Student: What is the target, and where does the binder sit on it?

The target sequence is MIVVLGFYKRHPDLSWEEFSDHWRNVHGALLRDTPEPRKAIRRYVQHHLRPNPGFPGESLPFDGFSESWYDSVESRQELWALPLWRDLVIPDEQTFLDTAATRVSVLDSQYTVIGDPITIGGEVVSFF

The starting binder is QEDKFYNFMVKLLKDSADEKYDGHEDELLEYALEENADELTPSQIELARRLFNSKVKLQKRKRR

Here is the predicted structure of the unmutated complex.
Amino acid sequence: MIVVLGFYKRHPDLSWEEFSDHWRNVHGALLRDTPEPRKAIRRYVQHHLRPNPGFPGESLPFDGFSESWYDSVESRQELWALPLWRDLVIPDEQTFLDTAATRVSVLDSQYTVIGDPITIGGEVVSFF
Amino acid sequence: QEDKFYNFMVKLLKDSADEKYDGHEDELLEYALEENADELTPSQIELARRLFNSKVKLQKRKRR
């Protein structure tokens, strides 16, 4: 199991609301409703960041980040090598993201310190 | 079996970039959906519209 974080800036021609709606309702639907990503991605969470959060300090220089769980690095690579990823997923990203601004991190480990543990298919998953 | 939605969308997005449909993108979309609607779910039809409209909007920005 691996967990990948993707950090995104919206396309400069979109409002934050247009970015958030497209990401949730178009890009999210593409991944959920297409068999190959639906099977390969064990968990997918979109974090839509508030443009003006009202808290002290500087915000992250992103409009959102994703959390994506895969069985392995190889499983993720196999998904990304599919023609549907090249021909549907990547072109859709270009309509709502500033793709040059995208940053990616892979989690080393994850600990639930407070709250309920993460489950996939009703089973508790630990990532170390 | 053959992925009907994938093949439909790839052709539609390729046709959207063809200059013969420039200024006729709405007609292209509706024709393509009419020809294929019985092979697509309602959710797939809505997704196709949104993917197509986003792609066309991007293409029009590049032409300005």

Tutor: The target is a bacterial EthD domain-containing protein. Its site spans a loop around Asp13 and helical stretches from Asp21 to Glu36 and from Pro83 to Thr95. The binder, a 64-residue miniprotein, meets it with helices 1 and 3. All structures and outcomes here are model predictions, and experiments might show otherwise. Each variant is compared with its parent, the best design so far.

Student: Summarise what Met9Ile, in binder helix 1, does to binding.

Tutor: Predicted binding is reduced, so the parent stays. Met9 rests against the target's Leu88, while the variant has no reliable docked position. Isoleucine is also hydrophobic, but its shorter, branched shape may not reproduce that fit.

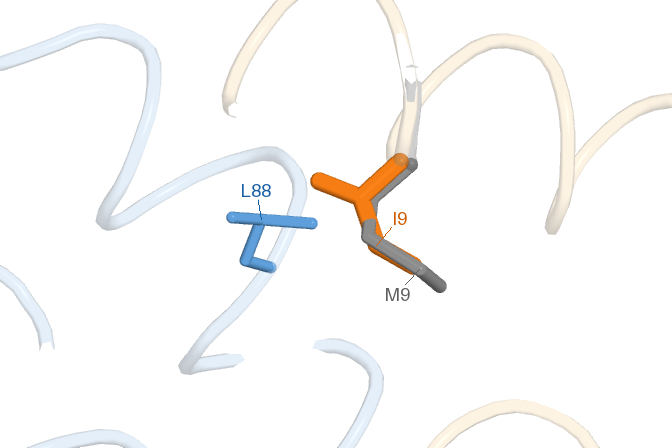
Met9Ile beside the target's Leu88, with the old side chain gray, the new one orange and target residues blue. The close-ups each come from a single predicted structure, whose polar contacts are dashed; the text goes by what most predictions agree on, which may be fewer bonds.

Student: Is Leu51Pro, in helix 3, a downgrade from the parent?

Tutor: Yes, a large predicted downgrade. Leu51 lies against the target's Val26, Leu30 and Asp92; with proline, no convincing complex emerges. Proline lacks a backbone NH and probably distorts the helix, besides removing leucine's reach.

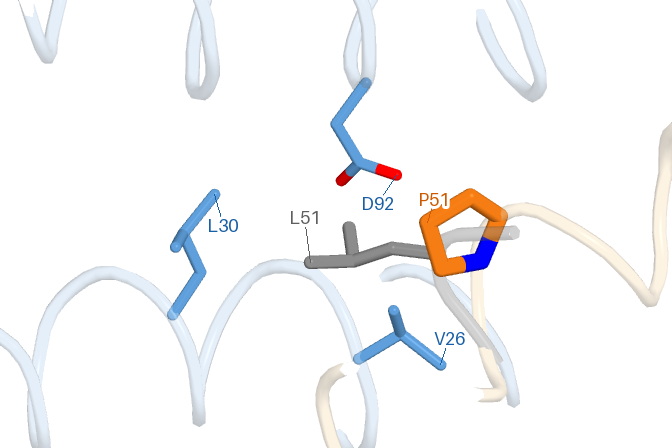
Leu51Pro laid onto the parent's pose, with target Val26, Leu30 and Asp92.

Student: Would Ser54Lys, also in helix 3, outcompete the parent?

Tutor: No, it is predicted to lose badly. Ser54 hydrogen-bonds to the target's His22 and touches Thr95, whereas the lysine variant finds no dependable placement. A long, charged side chain may simply not fit there.

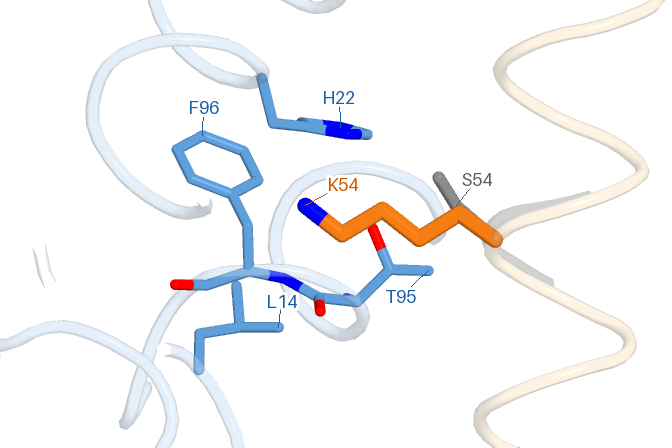
Ser54Lys laid onto the parent's pose, with target Leu14, His22, Thr95 and Phe96.

Student: Is Leu13Tyr+Leu58Phe, spanning helices 1 and 3, favourable or unfavourable?

Tutor: Favourable in the prediction, and it becomes the parent. Binder Leu13 only grazes the target's Asp87 and Leu88, but Tyr13 settles onto Leu88. Phe58 keeps leucine's contacts with target Gln94 and Thr95 and adds His11, though binder Ser54 stops packing against Thr95. The rings plausibly cover more surface, but neither can be credited alone.

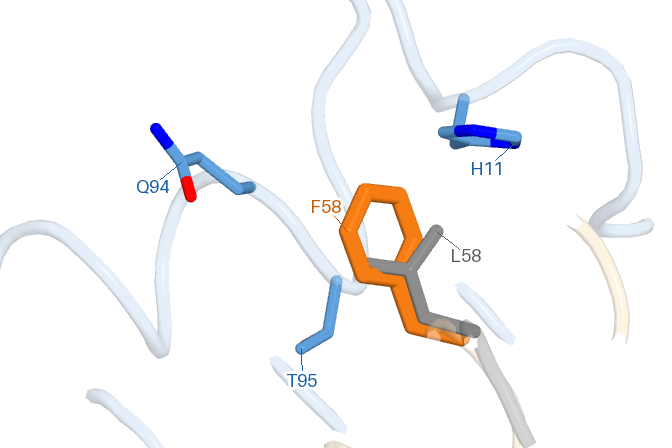
Leu58Phe with target His11, Gln94 and Thr95.

Student: Does Ser54Leu strengthen the binder's hold?

Tutor: No, modelled binding gets much weaker. In this parent, Ser54 hydrogen-bonds to the target's His22 and Thr95; leucine leaves the docking uncertain. Since charged and hydrophobic replacements both fare badly, size is the likely problem.

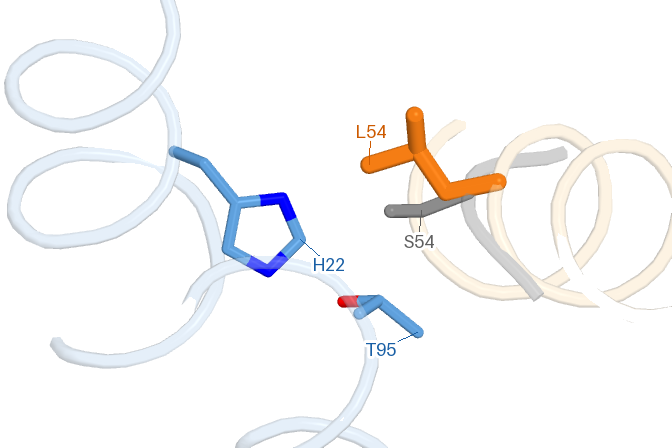
Ser54Leu with target His22 and Thr95.

Student: Does Leu51His+Phe58Arg weaken binding?

Tutor: Yes, the prediction is far weaker, with no trustworthy binding arrangement. Leu51 had met the target's Val26, Leu30 and Asp92, and Phe58 its His11, Gln94 and Thr95. Polar replacements may suit these packing roles poorly, though either substitution could be responsible.

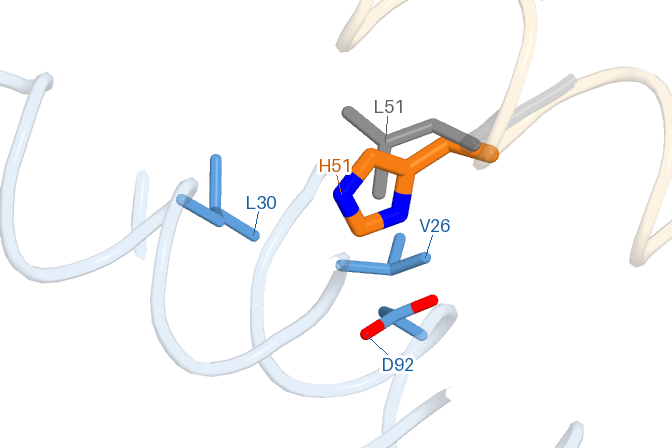
Leu51His laid onto the parent's pose, with target Val26, Leu30 and Asp92.

Student: What is the binding consequence of Leu51Phe?

Tutor: Reduced binding is expected. Phe51 keeps the target's Val26 and reaches Leu88, but loses Leu30 and Asp92. Elsewhere, binder Tyr13 moves from target Leu88 to Pro91, and Tyr6 stops packing against Asp87. Binder Val10 gains Leu88, and Ser43 hydrogen-bonds to target Asp33. The rigid ring seems to push the interface into a poorer arrangement.

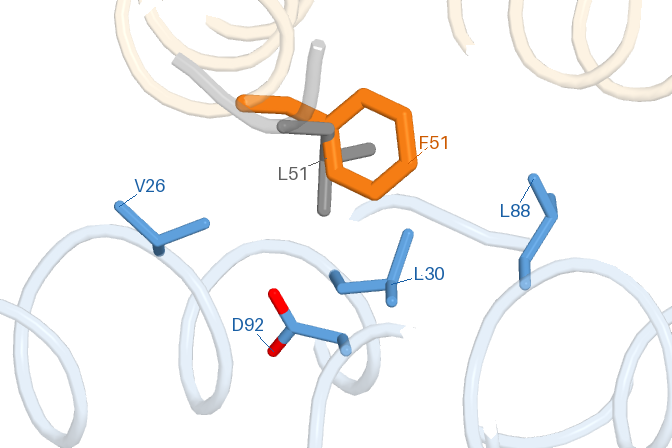
Leu51Phe with target Val26, Leu30, Leu88 and Asp92.

Student: Should Lys55Phe, in helix 3, be considered a downgrade?

Tutor: No, it is a predicted upgrade and is carried forward. Lys55 hardly reaches the target's Pro91 and Thr95, while Phe55 sits against Pro91, and binder Ser54 regains its packing with Thr95. Aromatic faces often pair well with proline rings, which may explain the gain.

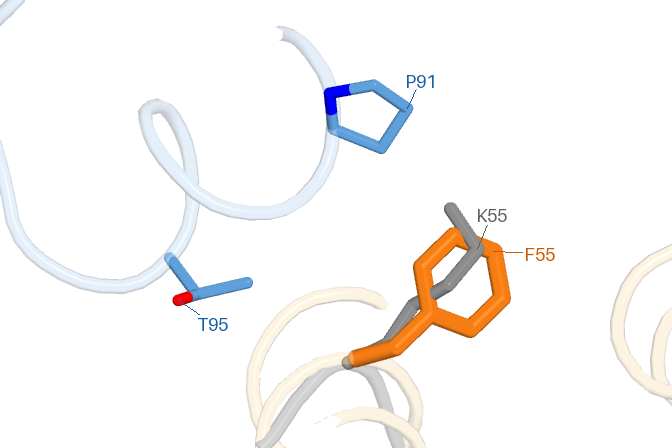
Lys55Phe with target Pro91 and Thr95.

Student: Would Arg61Ile, near the end of helix 3, beat the parent?

Tutor: No, it would be expected to lose. Arg61 lies against the target's Asp13 and forms a salt bridge with it. Isoleucine, shorter and uncharged, makes no lasting contact, so the lost charge pairing probably matters.

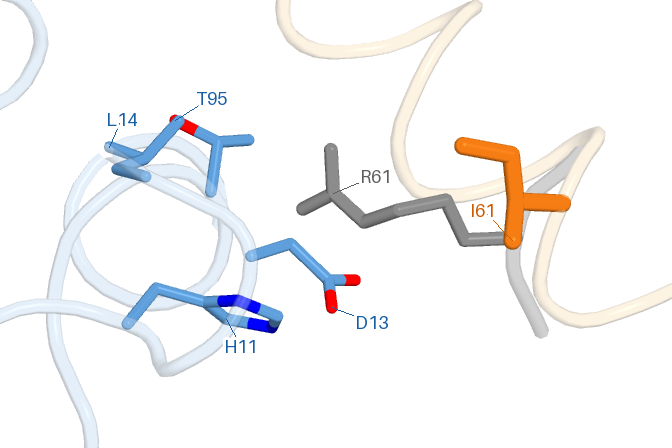
Arg61Ile with target His11, Asp13, Leu14 and Thr95.

Student: State whether Ser54Ala is favourable or unfavourable.

Tutor: Favourable, as computed, making it the new parent. Alanine gives up serine's hydrogen bond to the target's His22 but still nestles against Thr95. Alongside lysine and leucine, this suggests that smallness matters more than the bond. Alanine's strong helix preference may also help.

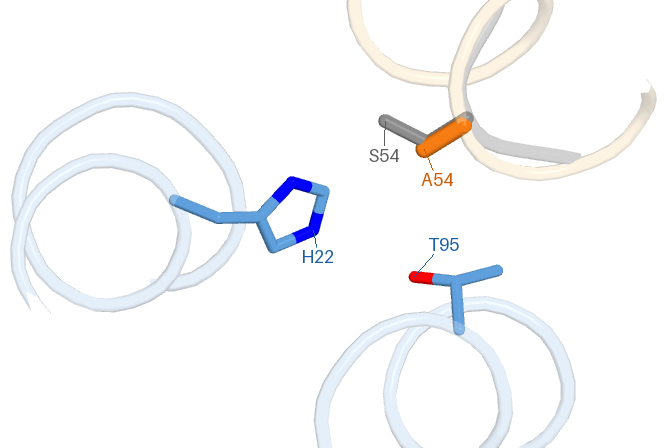
Ser54Ala with target His22 and Thr95.

Student: Does Arg61Leu tighten the binder's grip?

Tutor: No, predicted binding weakens. The salt bridge and packing with target Asp13 disappear, and leucine finds no steady partner. It suits helices better than isoleucine, yet also loses, which points to arginine's charge and reach.

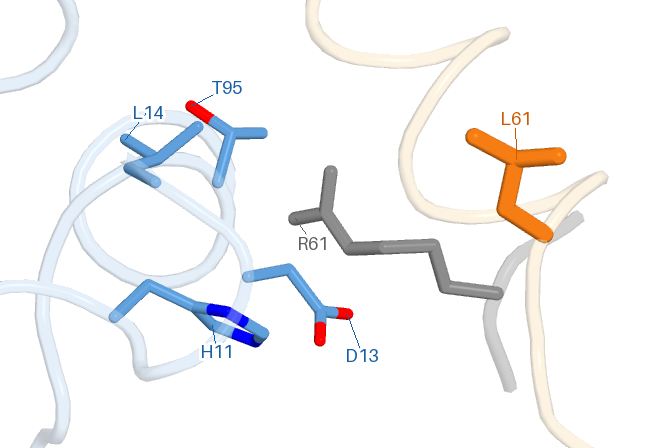
Arg61Leu with target His11, Asp13, Leu14 and Thr95.

Student: Does Phe55Val weaken binding?

Tutor: Yes, in the model it does. Valine keeps the contact with target Pro91 and adds Thr95, but binder Arg61 no longer packs against target Asp13. Touching more residues need not help: valine presumably covers proline less fully than a ring does, and it is a poorer helix former.

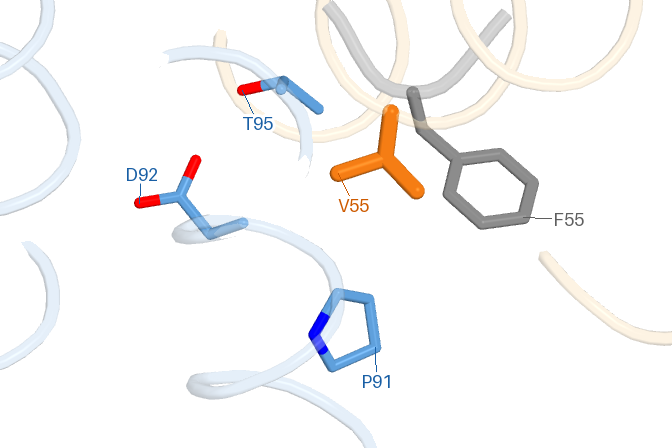
Phe55Val with target Pro91, Asp92 and Thr95.

Student: Summarise the effect of Leu47Tyr, in helix 3.

Tutor: Predicted binding is greatly reduced. Leu47 fits against the target's Val26 and Ala29, while the tyrosine variant cannot be placed with confidence. That nonpolar patch may have no room for a large ring with a polar tip.

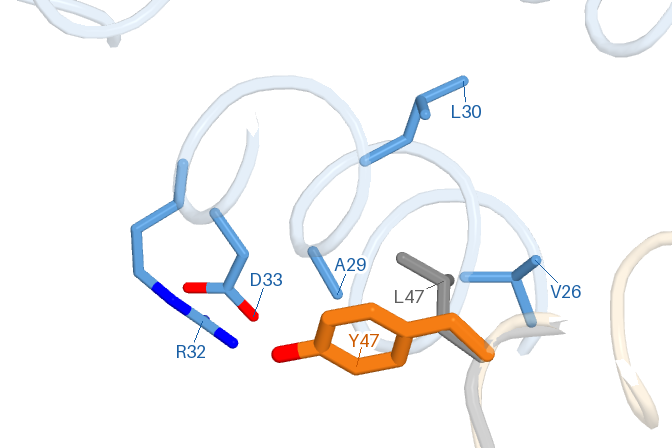
Leu47Tyr laid onto the parent's pose, with target Val26, Ala29, Leu30, Arg32 and Asp33.

Student: Is Tyr6Gln+Arg61Glu, in helices 1 and 3, a downgrade?

Tutor: Yes, a severe one by prediction, with no reliable docking. Tyr6 had covered the target's Pro83, Leu84, Asp87 and Leu88 and hydrogen-bonded to Asp87; glutamine lacks its broad ring. Glu61 replaces the salt bridge to target Asp13 with a charge likely to repel it. Both could hurt, but their shares cannot be separated.

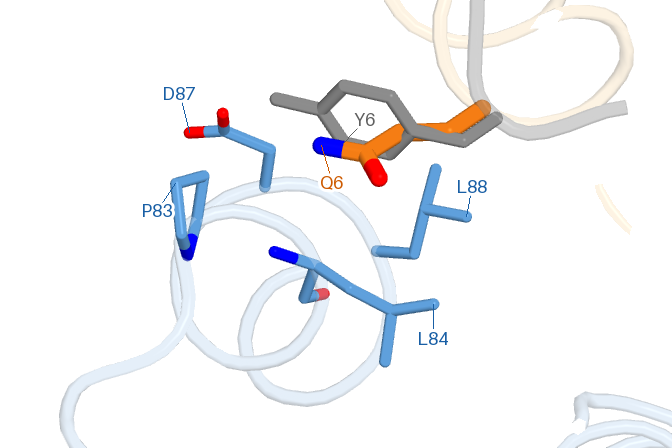
Tyr6Gln with target Pro83, Leu84, Asp87 and Leu88.

Student: Would Glu19Pro+Leu51Met outcompete the parent?

Tutor: Yes, it is predicted to, and both substitutions are kept. Binder position 19, in a loop, has no stable target contact before or after. Met51 retains the target's Leu30 but drops Val26 and Asp92, so the contacts do not explain the gain. Flexible methionine may fit where phenylalanine struggles, or proline may stiffen the loop; neither is tested alone.

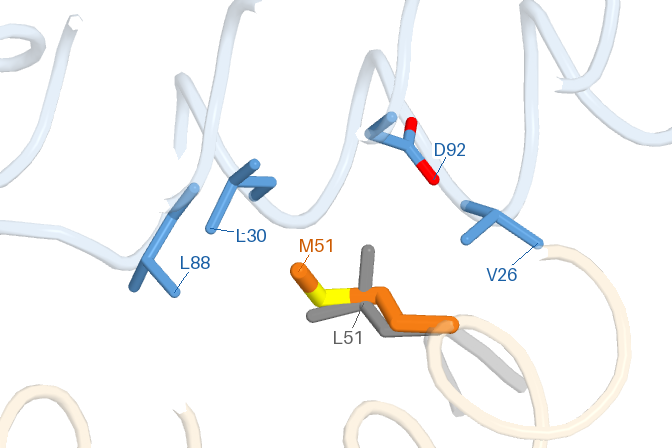
Leu51Met with target Val26, Leu30, Leu88 and Asp92.

Student: Is Glu2His, at the binder's N-terminus, favourable or unfavourable?

Tutor: Neither; the prediction looks neutral, so the parent stays. Glu2 has no persistent partner, while His2 touches the target's Pro35 and hydrogen-bonds to Glu36. Contacts from an exposed tail may barely repay the cost of ordering it.

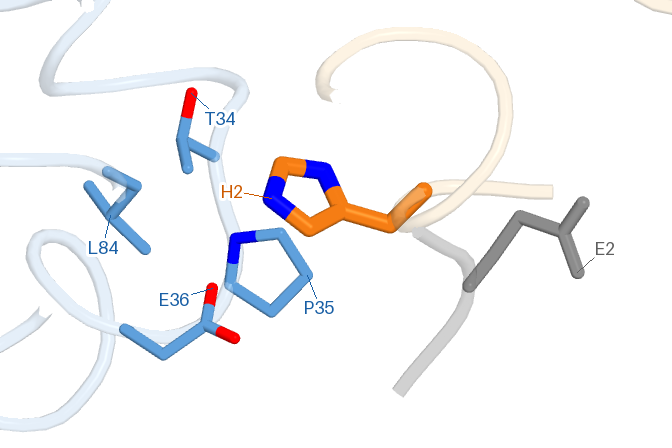
Glu2His with target Thr34, Pro35, Glu36 and Leu84.

Student: Does Ala17Glu+Arg50Lys, in helices 1 and 3, strengthen binding?

Tutor: No, predicted binding stays roughly where it was, and the parent is retained. Neither residue at binder position 17 holds onto the target. Lys50 keeps arginine's contact with target Val26 but loses the salt bridge to Asp21. That bridge may be dispensable, unless Glu17 compensates indirectly.

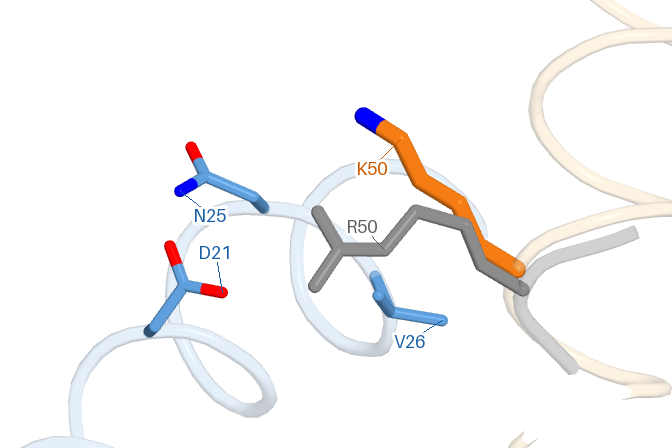
Arg50Lys with target Asp21, Asn25 and Val26.

Student: Which design comes out best overall?

Tutor: The one carrying Leu13Tyr+Glu19Pro+Leu51Met+Ser54Ala+Lys55Phe+Leu58Phe. It is predicted to bind far better than the start, with a confidently modelled interface.

Its sequence is QEDKFYNFMVKLYKDSADPKYDGHEDELLEYALEENADELTPSQIELARRMFNAFVKFQKRKRR

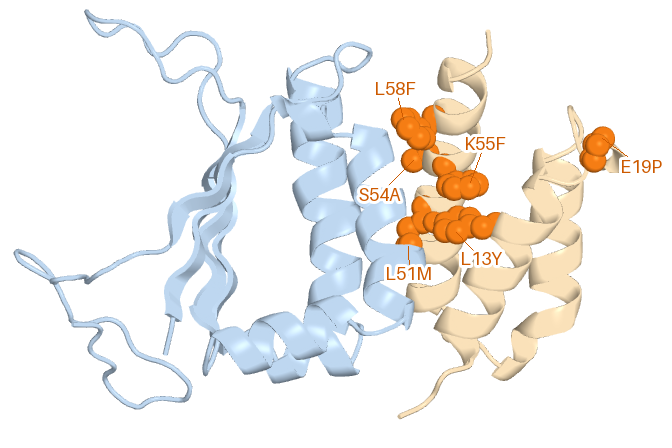
The final complex, with the target pale blue, the binder pale orange and side chains that differ from the start as orange spheres.

Student: So what does this target want from a binder?

Tutor: The predictions favour nonpolar packing of the right size, with a charged anchor at one end. On binder helix 1, Phe5, Tyr6, Met9 and Tyr13 gather around the target's Leu88, and Tyr6 also hydrogen-bonds to Asp87. On helix 3, they favour leucine at 47 against the target's Val26, Ala29 and Leu30, and a flexible or aliphatic chain, methionine or leucine, at 51 against Leu30.

Further along, they favour tiny alanine at 54 beside target Thr95, phenylalanine at 55 over Pro91, and arginine at 61, which pairs with Asp13 and finally also reaches His11 and the Thr95 backbone. Phe58 covers the target's His11, Gln94 and Thr95, although its benefit, like those of Tyr13, Pro19 and Met51, is seen only in a pair.

They disfavour bulk at binder position 54, the rings tried at 47 and 51, proline at 51, beta-branched replacements at 9 and 55, and losing the positive charge at 61.